# A minibinder on the strand edge of a recombinase family protein

The surface this binder covered was an exposed β-strand edge and a neighbouring helix on a recombinase family protein from Eubacteriales, possibly a single domain of it. The 82-residue minibinder paired its second strand with that edge and laid its first helix alongside.

Target sequence: METPVRIAIYTRVDTADQADIAFNFQERLLEAYAKKQGYEVVVSIRDIGNGLSCDRLGLNALLEISPHQVQGVLVKNVDRIGRDLIQVKNWIEQFETPGRKVLSMDDSMTFIRAIQRS

Starting binder: QPPKRFNKKELFREILRALRRLLEELEEEEEEEGENGRLTLTVEEEEVEDESGRRPSRYYRIRLRRDGGRPEVIFEFYEDEQ

Predicted structure:
């Protein structure tokens, strides 16, 4: 019997005002999606901050969790990672380098990974 | 009592160490009880004025919580520079 794929879910809101309500709503959607896909959610990372830089502690923590403990991260869409698509792509490449996957409910990850400027 | 200043790298190492340890504990509990546990890491960062008013500092509040109503672990600190 195979062990379920273990994933993180990642959410972000811009400000602390009513952040817990917004996080709970987003997480319920992500958890339902993960259950449908057969993923086990073992950690939830919540960032409060704007998306102008991908150099945030929550995203940095995801990069450093062992690929054995967390094999993927699920977001609603990639703008939760950041507002600059080039920075987002760079972060995704770093996260996926040891063989993990970024998963999105709303985006085509094939399209996102294909964005290149040389 | 004001939070102490920390080097960014030292802070990150402490957070990561705590997160890894709690994930290991969850894995052990799942093997024993067969139920899934989940950790939630909440990172709040804000730009605030220091007491002198000369430049902004970053304030961090980091909450590490296990689902199921167990007590939260909270780290609060100011990052001044670097």
């Amino acid at each position: 019997m195979e062990t379920p794929v273990r994933i993180a879910i990642y959410t972000r809101v811009d400000t602390a005002d009513q952040a817990d309500i917004a996080f709970n709503f987003q997480e319920r959607l992500l958890e339902a999606y993960a259950k449908k896909q057969g993923y086990e959610v073992v950690v939830s990372i919540r960032d409060i901050g704007n998306g102008l830089s991908c150099d945030r502690l929550g995203l940095n923590a995801l990069l450093e969790i062992s690929p054995h403990q967390v094999q993927g991260v699920l977001v609603k869409n990639v703008d939760r990672i950041g507002r600059d698509l080039i920075q987002v792509k760079n972060w995704i490449e770093q996260f996926e380098t040891p063989g993990r996957k970024v998963l999105s409910m709303d985006d085509s990850m094939t399209f996102i990974r294909a964005i290149q400027r040389s | 009592q004001p939070p102490k200043r920390f080097n960014k790298k030292e802070l990150f190492r402490e957070i990561l160490r705590a997160l890894r340890r709690l994930l290991e504990e969850l894995e052990e509990e799942e093997e024993e009880e067969g139920e899934n546990g989940r950790l939630t890491l909440t990172v709040e960062e804000e730009e605030v004025e220091d007491e002198s008013g000369r430049r902004p500092s970053r304030y961090y509040r980091i909450r590490l919580r296990r689902d199921g109503g167990r007590p939260e672990v909270i780290f609060e600190f100011y990052e001044d520079e670097q």

All structures and binding outcomes here were predictions, with no measurements behind them. Each step applied mutations to the baseline, the best design up to that point.

## The binder's helix and adjoining strand

Step 1. With Phe12→Leu, the predicted affinity rose. The phenylalanine, in the binder's helix, had rested against target Asn60, Ala61 and Glu64; leucine kept the first two. Binder Lys8 gained a salt bridge and hydrogen bond to target Asp55, and binder Leu11 reached target Leu57, although binder Glu27 lost its salt bridge to target Arg6. The smaller side chain probably let this end of the helix settle closer. This became the baseline.

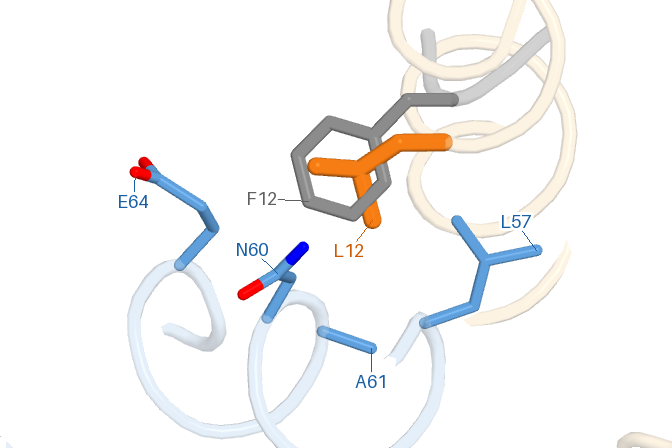
Phe12→Leu beside target Leu57, Asn60, Ala61 and Glu64, with the old side chain gray, the new one orange and target residues blue. The close-ups each come from a single predicted structure, whose polar contacts are dashed; the discussion ignores those that don't recur across predictions.

Step 2. When Leu22→Phe was introduced, the model gave looser binding. This helix position had made no lasting target contact, and the ring only grazed target Val42, which binder Leu26 now also met. Those contacts did not explain the loss. Leucine stayed.

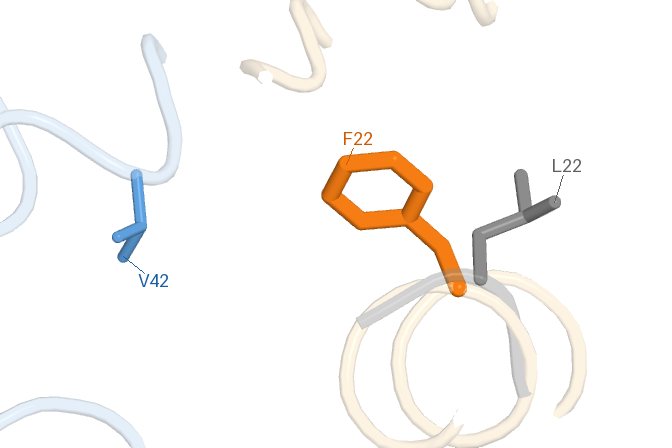
Leu22→Phe near target Val42.

Step 3. The bottom line on Leu19→Val, Arg38→Met, Thr40→Leu and Glu44→Ile was poorer predicted binding. Binder positions 19 and 44 still touched target Ile65 and Ile48, respectively. In the binder's loop, Met38 lay along the target strand but could not replace arginine's salt bridge to target Glu31, while Leu40 on the binder's strand lost target Arg46. Either loss could have mattered, and none of the mutations was kept.

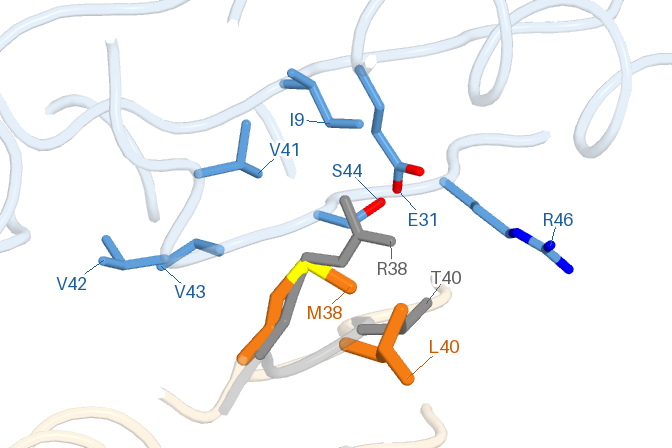
Arg38→Met and Thr40→Leu, with target residues including Glu31, Ser44 and Arg46.

Step 4. Our model suggested that Leu12→Phe with Glu30→Ser hindered recognition of the target. Phenylalanine regained target Glu64. Serine, further along the helix, gave up a salt bridge to target Arg6 while removing a like charge near target Glu40. The result agreed with the earlier preference for leucine, though serine may have contributed. The baseline held.

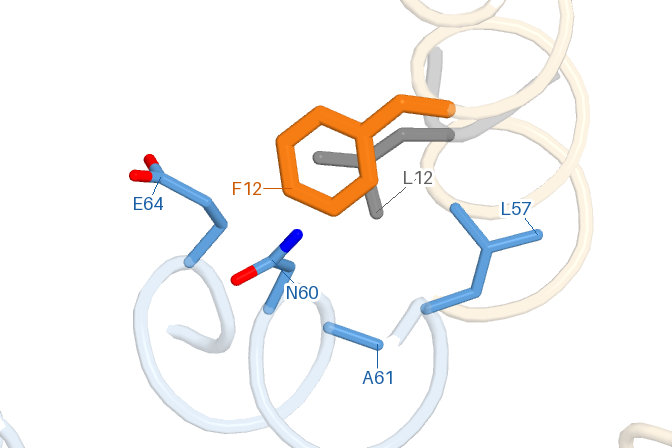
Leu12→Phe beside target Leu57, Asn60, Ala61 and Glu64.

## The strand pairing and its flanks

Step 5. Checked in silico, Lys8→Arg with Leu39→Gly looked like an upgrade. Arginine preserved lysine's interactions with target Asp55 and Leu57. Glycine, at the start of the paired strand, retained a backbone hydrogen bond to target Ser44 but let go of target Val42 and Val43. Binder Glu46 also gained a hydrogen bond to the backbone of target Ala16. Neither mutation could be credited alone, and both were carried forward.

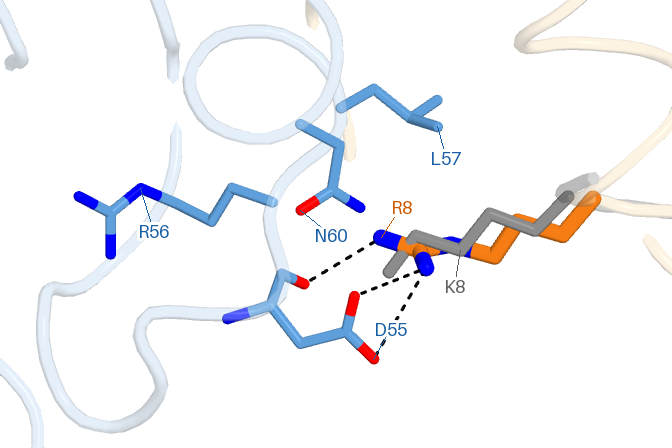
Lys8→Arg beside target Asp55, Arg56, Leu57 and Asn60.

Step 6. With Glu44→Leu and Arg54→Gly, the computed affinity fell sharply. Binder position 44 lost target Ile48, the binder shifted, and its Arg38 lost salt bridges to target Glu27 and Glu31. Binder loop position 54 had no stable target contact in either form, so any effect of glycine was presumably indirect, perhaps through added flexibility. Both were discarded.

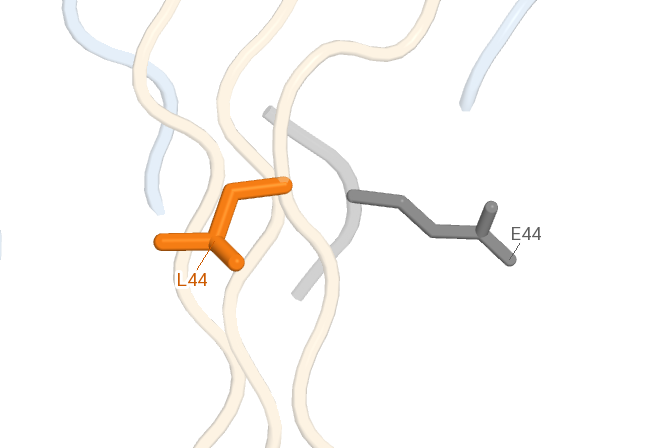
Glu44→Leu, with the old binder laid onto the new pose and no target residue close enough to draw.

Step 7. Introducing Leu16→Met, Glu30→Gln, Val43→Asp and Arg63→Glu gave much looser predicted binding. The binder adopted a different pose in which none of these positions held the target. Its Val43 had hydrogen-bonded through the backbone to target Arg46 and Ile48 and leaned on target Leu57, so a charge in that hydrophobic spot was a plausible culprit. However, binder Leu16's contacts with target Ala61 and Glu64 also vanished, as did binder Arg63's salt bridge to target Asp20. The baseline stood.

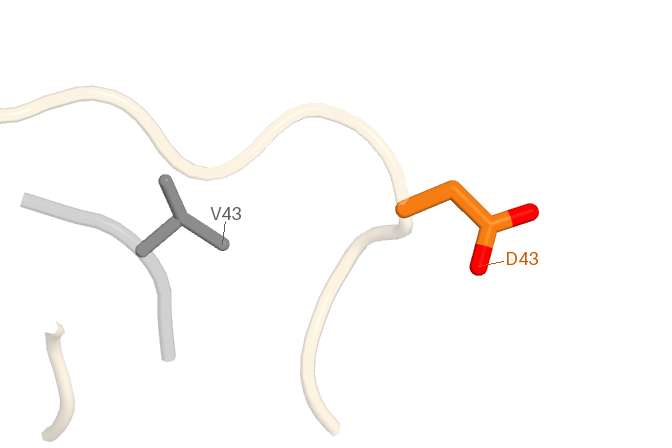
Val43→Asp, with the old binder superposed on the new pose and no target residue within drawing range.

Step 8. The verdict on Leu23→Thr, Glu27→His, Arg38→Glu and Glu44→Phe was far poorer modelled binding. The binder docked differently: its position 23 moved from target Gln69 to Leu57, and the other three had no lasting partners. Binder Arg38 had paired with target Glu27 and Glu31, so reversing its charge probably turned attraction into repulsion, although that effect was not isolated. The set was dropped.

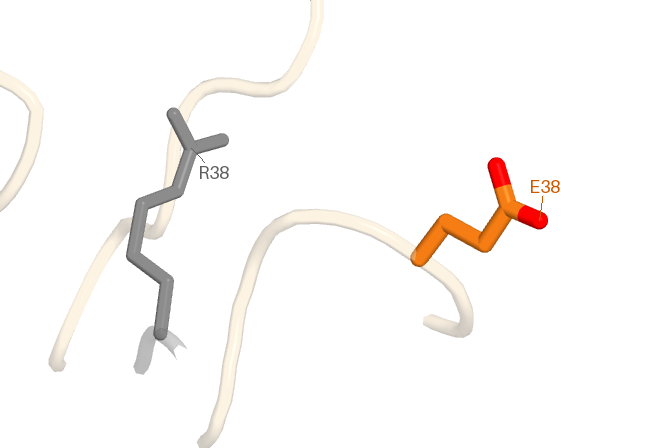
Arg38→Glu, with the old binder laid onto the new pose and no target residue near enough to show.

Step 9. Checked computationally, Leu11→Ile, Ser57→Ile, Gly69→Glu and Phe75→Gly looked like an improvement. Binder Ile11 sat against target Leu57 as leucine had, and the other positions made no stable target contact before or after. Binder Glu27 recovered its salt bridge to target Arg6, while the links from binder Arg38 to target Glu27 and binder Glu46 to target Ala16 disappeared. The contacts offered no clear explanation for the gain. All four entered the baseline.

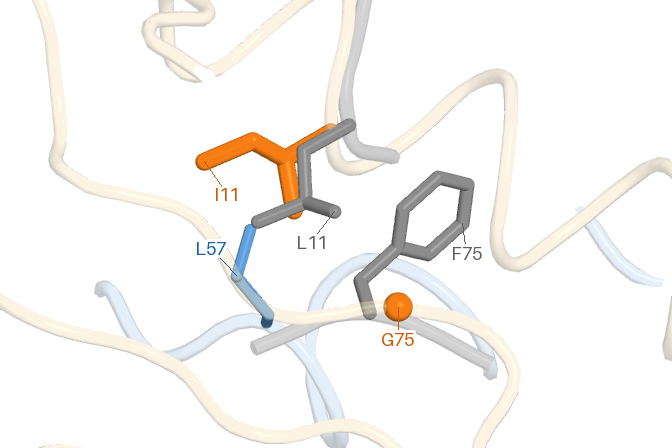
Leu11→Ile and Phe75→Gly, with target Leu57.

Step 10. With Leu19→Asn, Glu27→Asn, Arg38→Val and Thr40→Pro, the expected affinity dropped steeply. The binder could no longer be placed reliably, leaving only the old contacts to interpret. The mutations removed a hydrophobic partner for target Ile65 and charged partners for target Arg6 and Glu31. Proline, with its constrained backbone, may also have distorted the paired strand. None was retained.

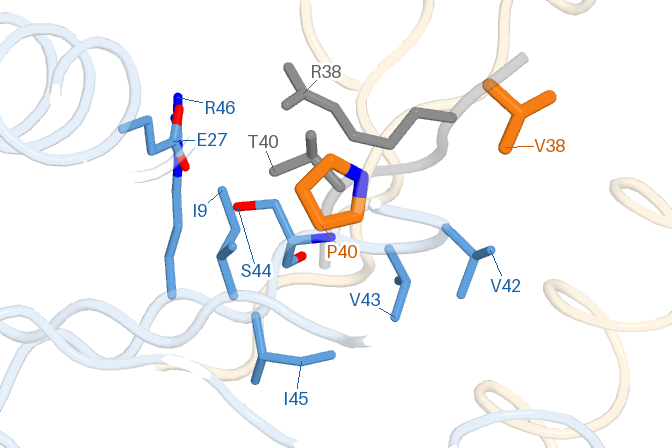
Thr40→Pro and Arg38→Val, with the variant laid onto the earlier pose beside target residues including Glu27 and Val42 through Arg46.

## Along the helix face

Step 11. When Arg8→Glu was introduced, modelled binding loosened. Arginine had formed a salt bridge with target Asp55, hydrogen-bonded to its backbone and touched target Leu57. Glutamate lost all of this and put a negative charge beside the aspartate, suggesting that repulsion and lost packing lay behind the decline. Arginine stayed.

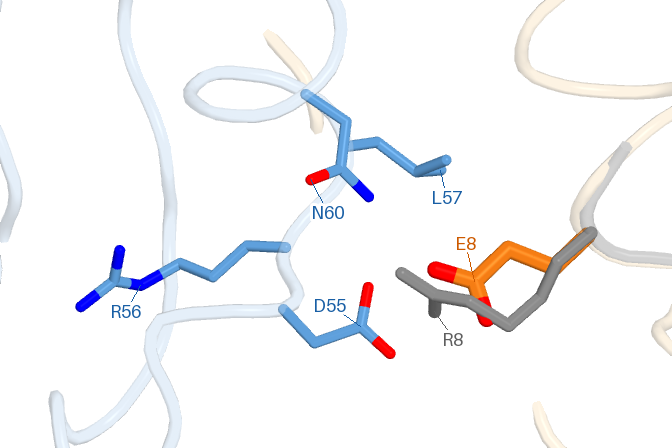
Arg8→Glu beside target Asp55, Arg56, Leu57 and Asn60.

Step 12. The bottom line on Arg8→Gln, Glu30→Arg, Leu41→Trp and Glu45→Ala was much poorer predicted binding. Binder Gln8 lost target Asp55, and binder Arg30 paired with target Glu40 at the price of facing target Arg6. Binder Trp41 lost the packing on target Ile45 and the backbone bond to target Arg46. The strand slipped, with binder Ala45 bonding to target Arg46 instead of Ile48. Tryptophan's bulk may have forced this change of register. The baseline was unchanged.

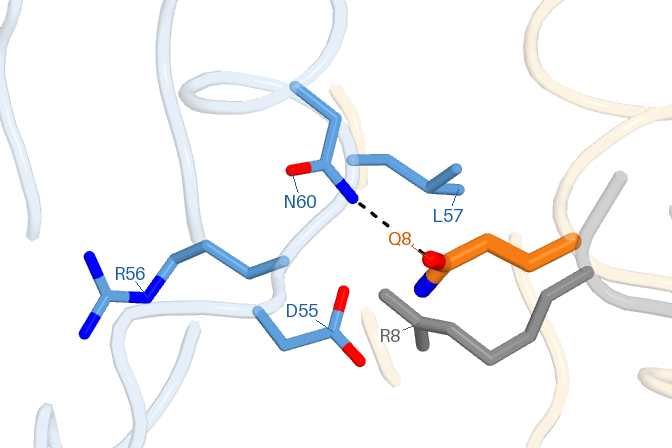
Arg8→Gln beside target Asp55, Arg56, Leu57 and Asn60.

Step 13. Our model suggested that Ile11→Val with Leu23→Val weakened recognition. Binder Val11 still met target Leu57, and binder Val23 added target Val42 and Val43 to its contact with Gln69. Elsewhere, binder Arg20, Leu41 and Val43 lost their holds on target Glu64, Ile45 and Leu57, respectively. The shorter side chains may have resettled the helix at the expense of strand packing. Neither was kept.

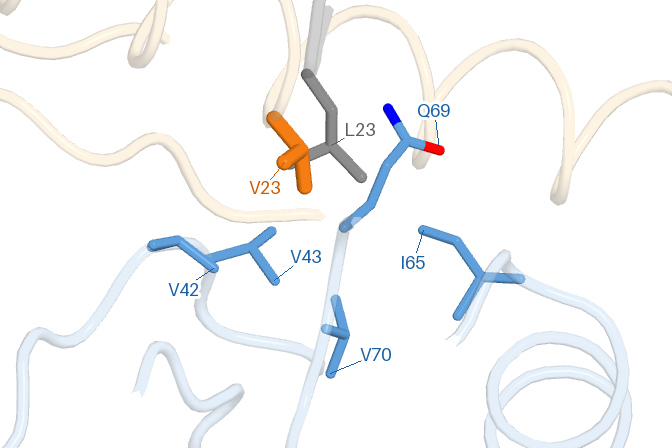
Leu23→Val among target Val42, Val43, Ile65, Gln69 and Val70.

Step 14. Checked in silico, Arg8→Met, Glu27→Lys, Glu45→Gln and Arg65→Lys looked like a wash. Salt bridges from binder positions 8 and 27 to target Asp55 and Arg6 went, but methionine still touched target Leu57 and glutamine kept the backbone bond to target Ile48. Binder position 65 no longer put a positive charge near target Arg46, and binder Leu23 and Gly39 gained contacts with the target strand. Gains and losses may have cancelled. The baseline remained.

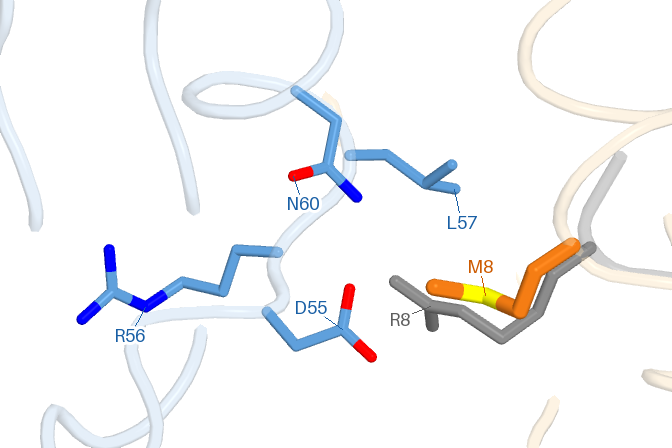
Arg8→Met beside target Asp55, Arg56, Leu57 and Asn60.

Step 15. With Leu16→Thr, the predicted affinity stayed about where it was. Threonine kept target Glu64 but lost Ala61, while binder Leu19 picked up target Ile45. The helix apparently tolerated a smaller, more polar residue here, but the mutation was not adopted.

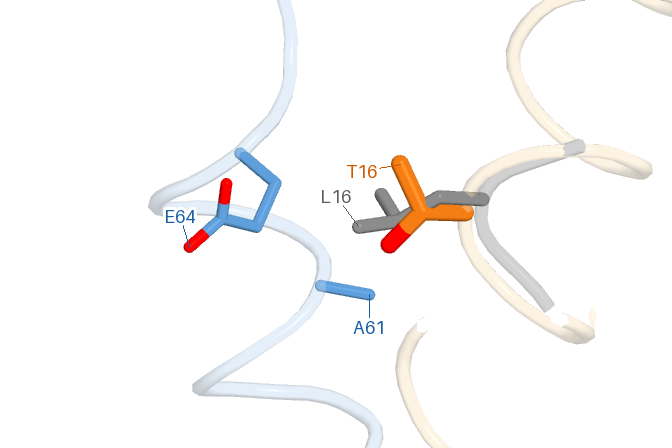
Leu16→Thr beside target Ala61 and Glu64.

Step 16. Introducing Ile11→Leu, Arg20→Asn, Thr40→Leu and Glu45→Met gave far looser computed binding. No trustworthy pose emerged. Previously these positions had contacted target Leu57, the Glu64 backbone, Ser44 and Arg46, and the Ile48 backbone, respectively. Asparagine may have been too short to replace arginine's hydrogen bond, but the cause could not be assigned. All four were set aside.

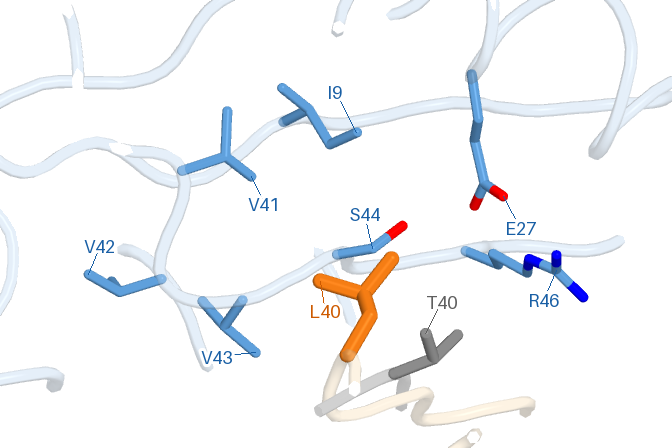
Thr40→Leu, with the variant laid onto the earlier pose near target residues including Ser44 and Arg46.

## The whole interface

The best design came from step 9 and was predicted to bind far better than the start, with a confidently modelled interface. It carried Lys8→Arg, Leu11→Ile, Phe12→Leu, Leu39→Gly, Ser57→Ile, Gly69→Glu and Phe75→Gly.

Final binder: QPPKRFNRKEILREILRALRRLLEELEEEEEEEGENGRGTLTVEEEEVEDESGRRPIRYYRIRLRRDGERPEVIGEFYEDEQ

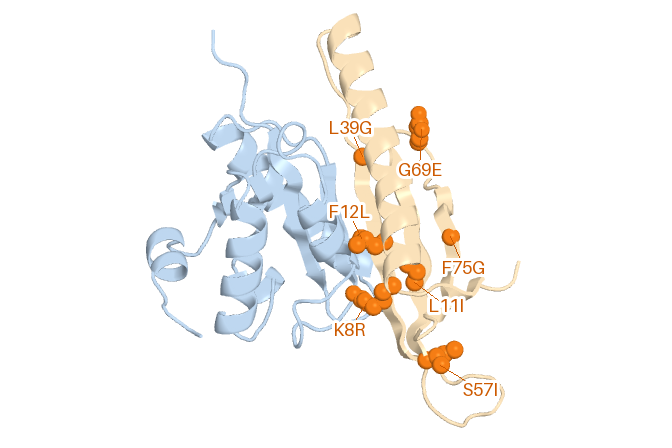
The final complex, with the target pale blue, the binder pale orange and side chains that differ from the start as orange spheres.

The predictions favored a binder strand paired in register with target Ser44, Arg46 and Ile48 through the backbone of binder positions 39, 41, 43 and 45, with moderately sized hydrophobic side chains at 41 and 43. On the binder's helix, they favored aliphatic residues at 11, 12, 15, 19 and 23, covering the target from Leu57 to Gln69. Leucine was preferred to phenylalanine at 12 and 22, whereas 16 accepted threonine.

Around that core, the favored binder placed Arg8 by target Asp55, Arg20 by the target Glu64 backbone, Arg38 by target Glu31, and glutamates by target Arg6, although the salt bridges from binder positions 8 and 27 were dispensable in one combination. The predictions argued directly against glutamate at binder position 8. Less certainly, because the mutations came in groups, they argued against losing arginine at 38, shortening both 11 and 23, and placing proline at 40, tryptophan at 41, aspartate at 43 or a hydrophobic residue at 44.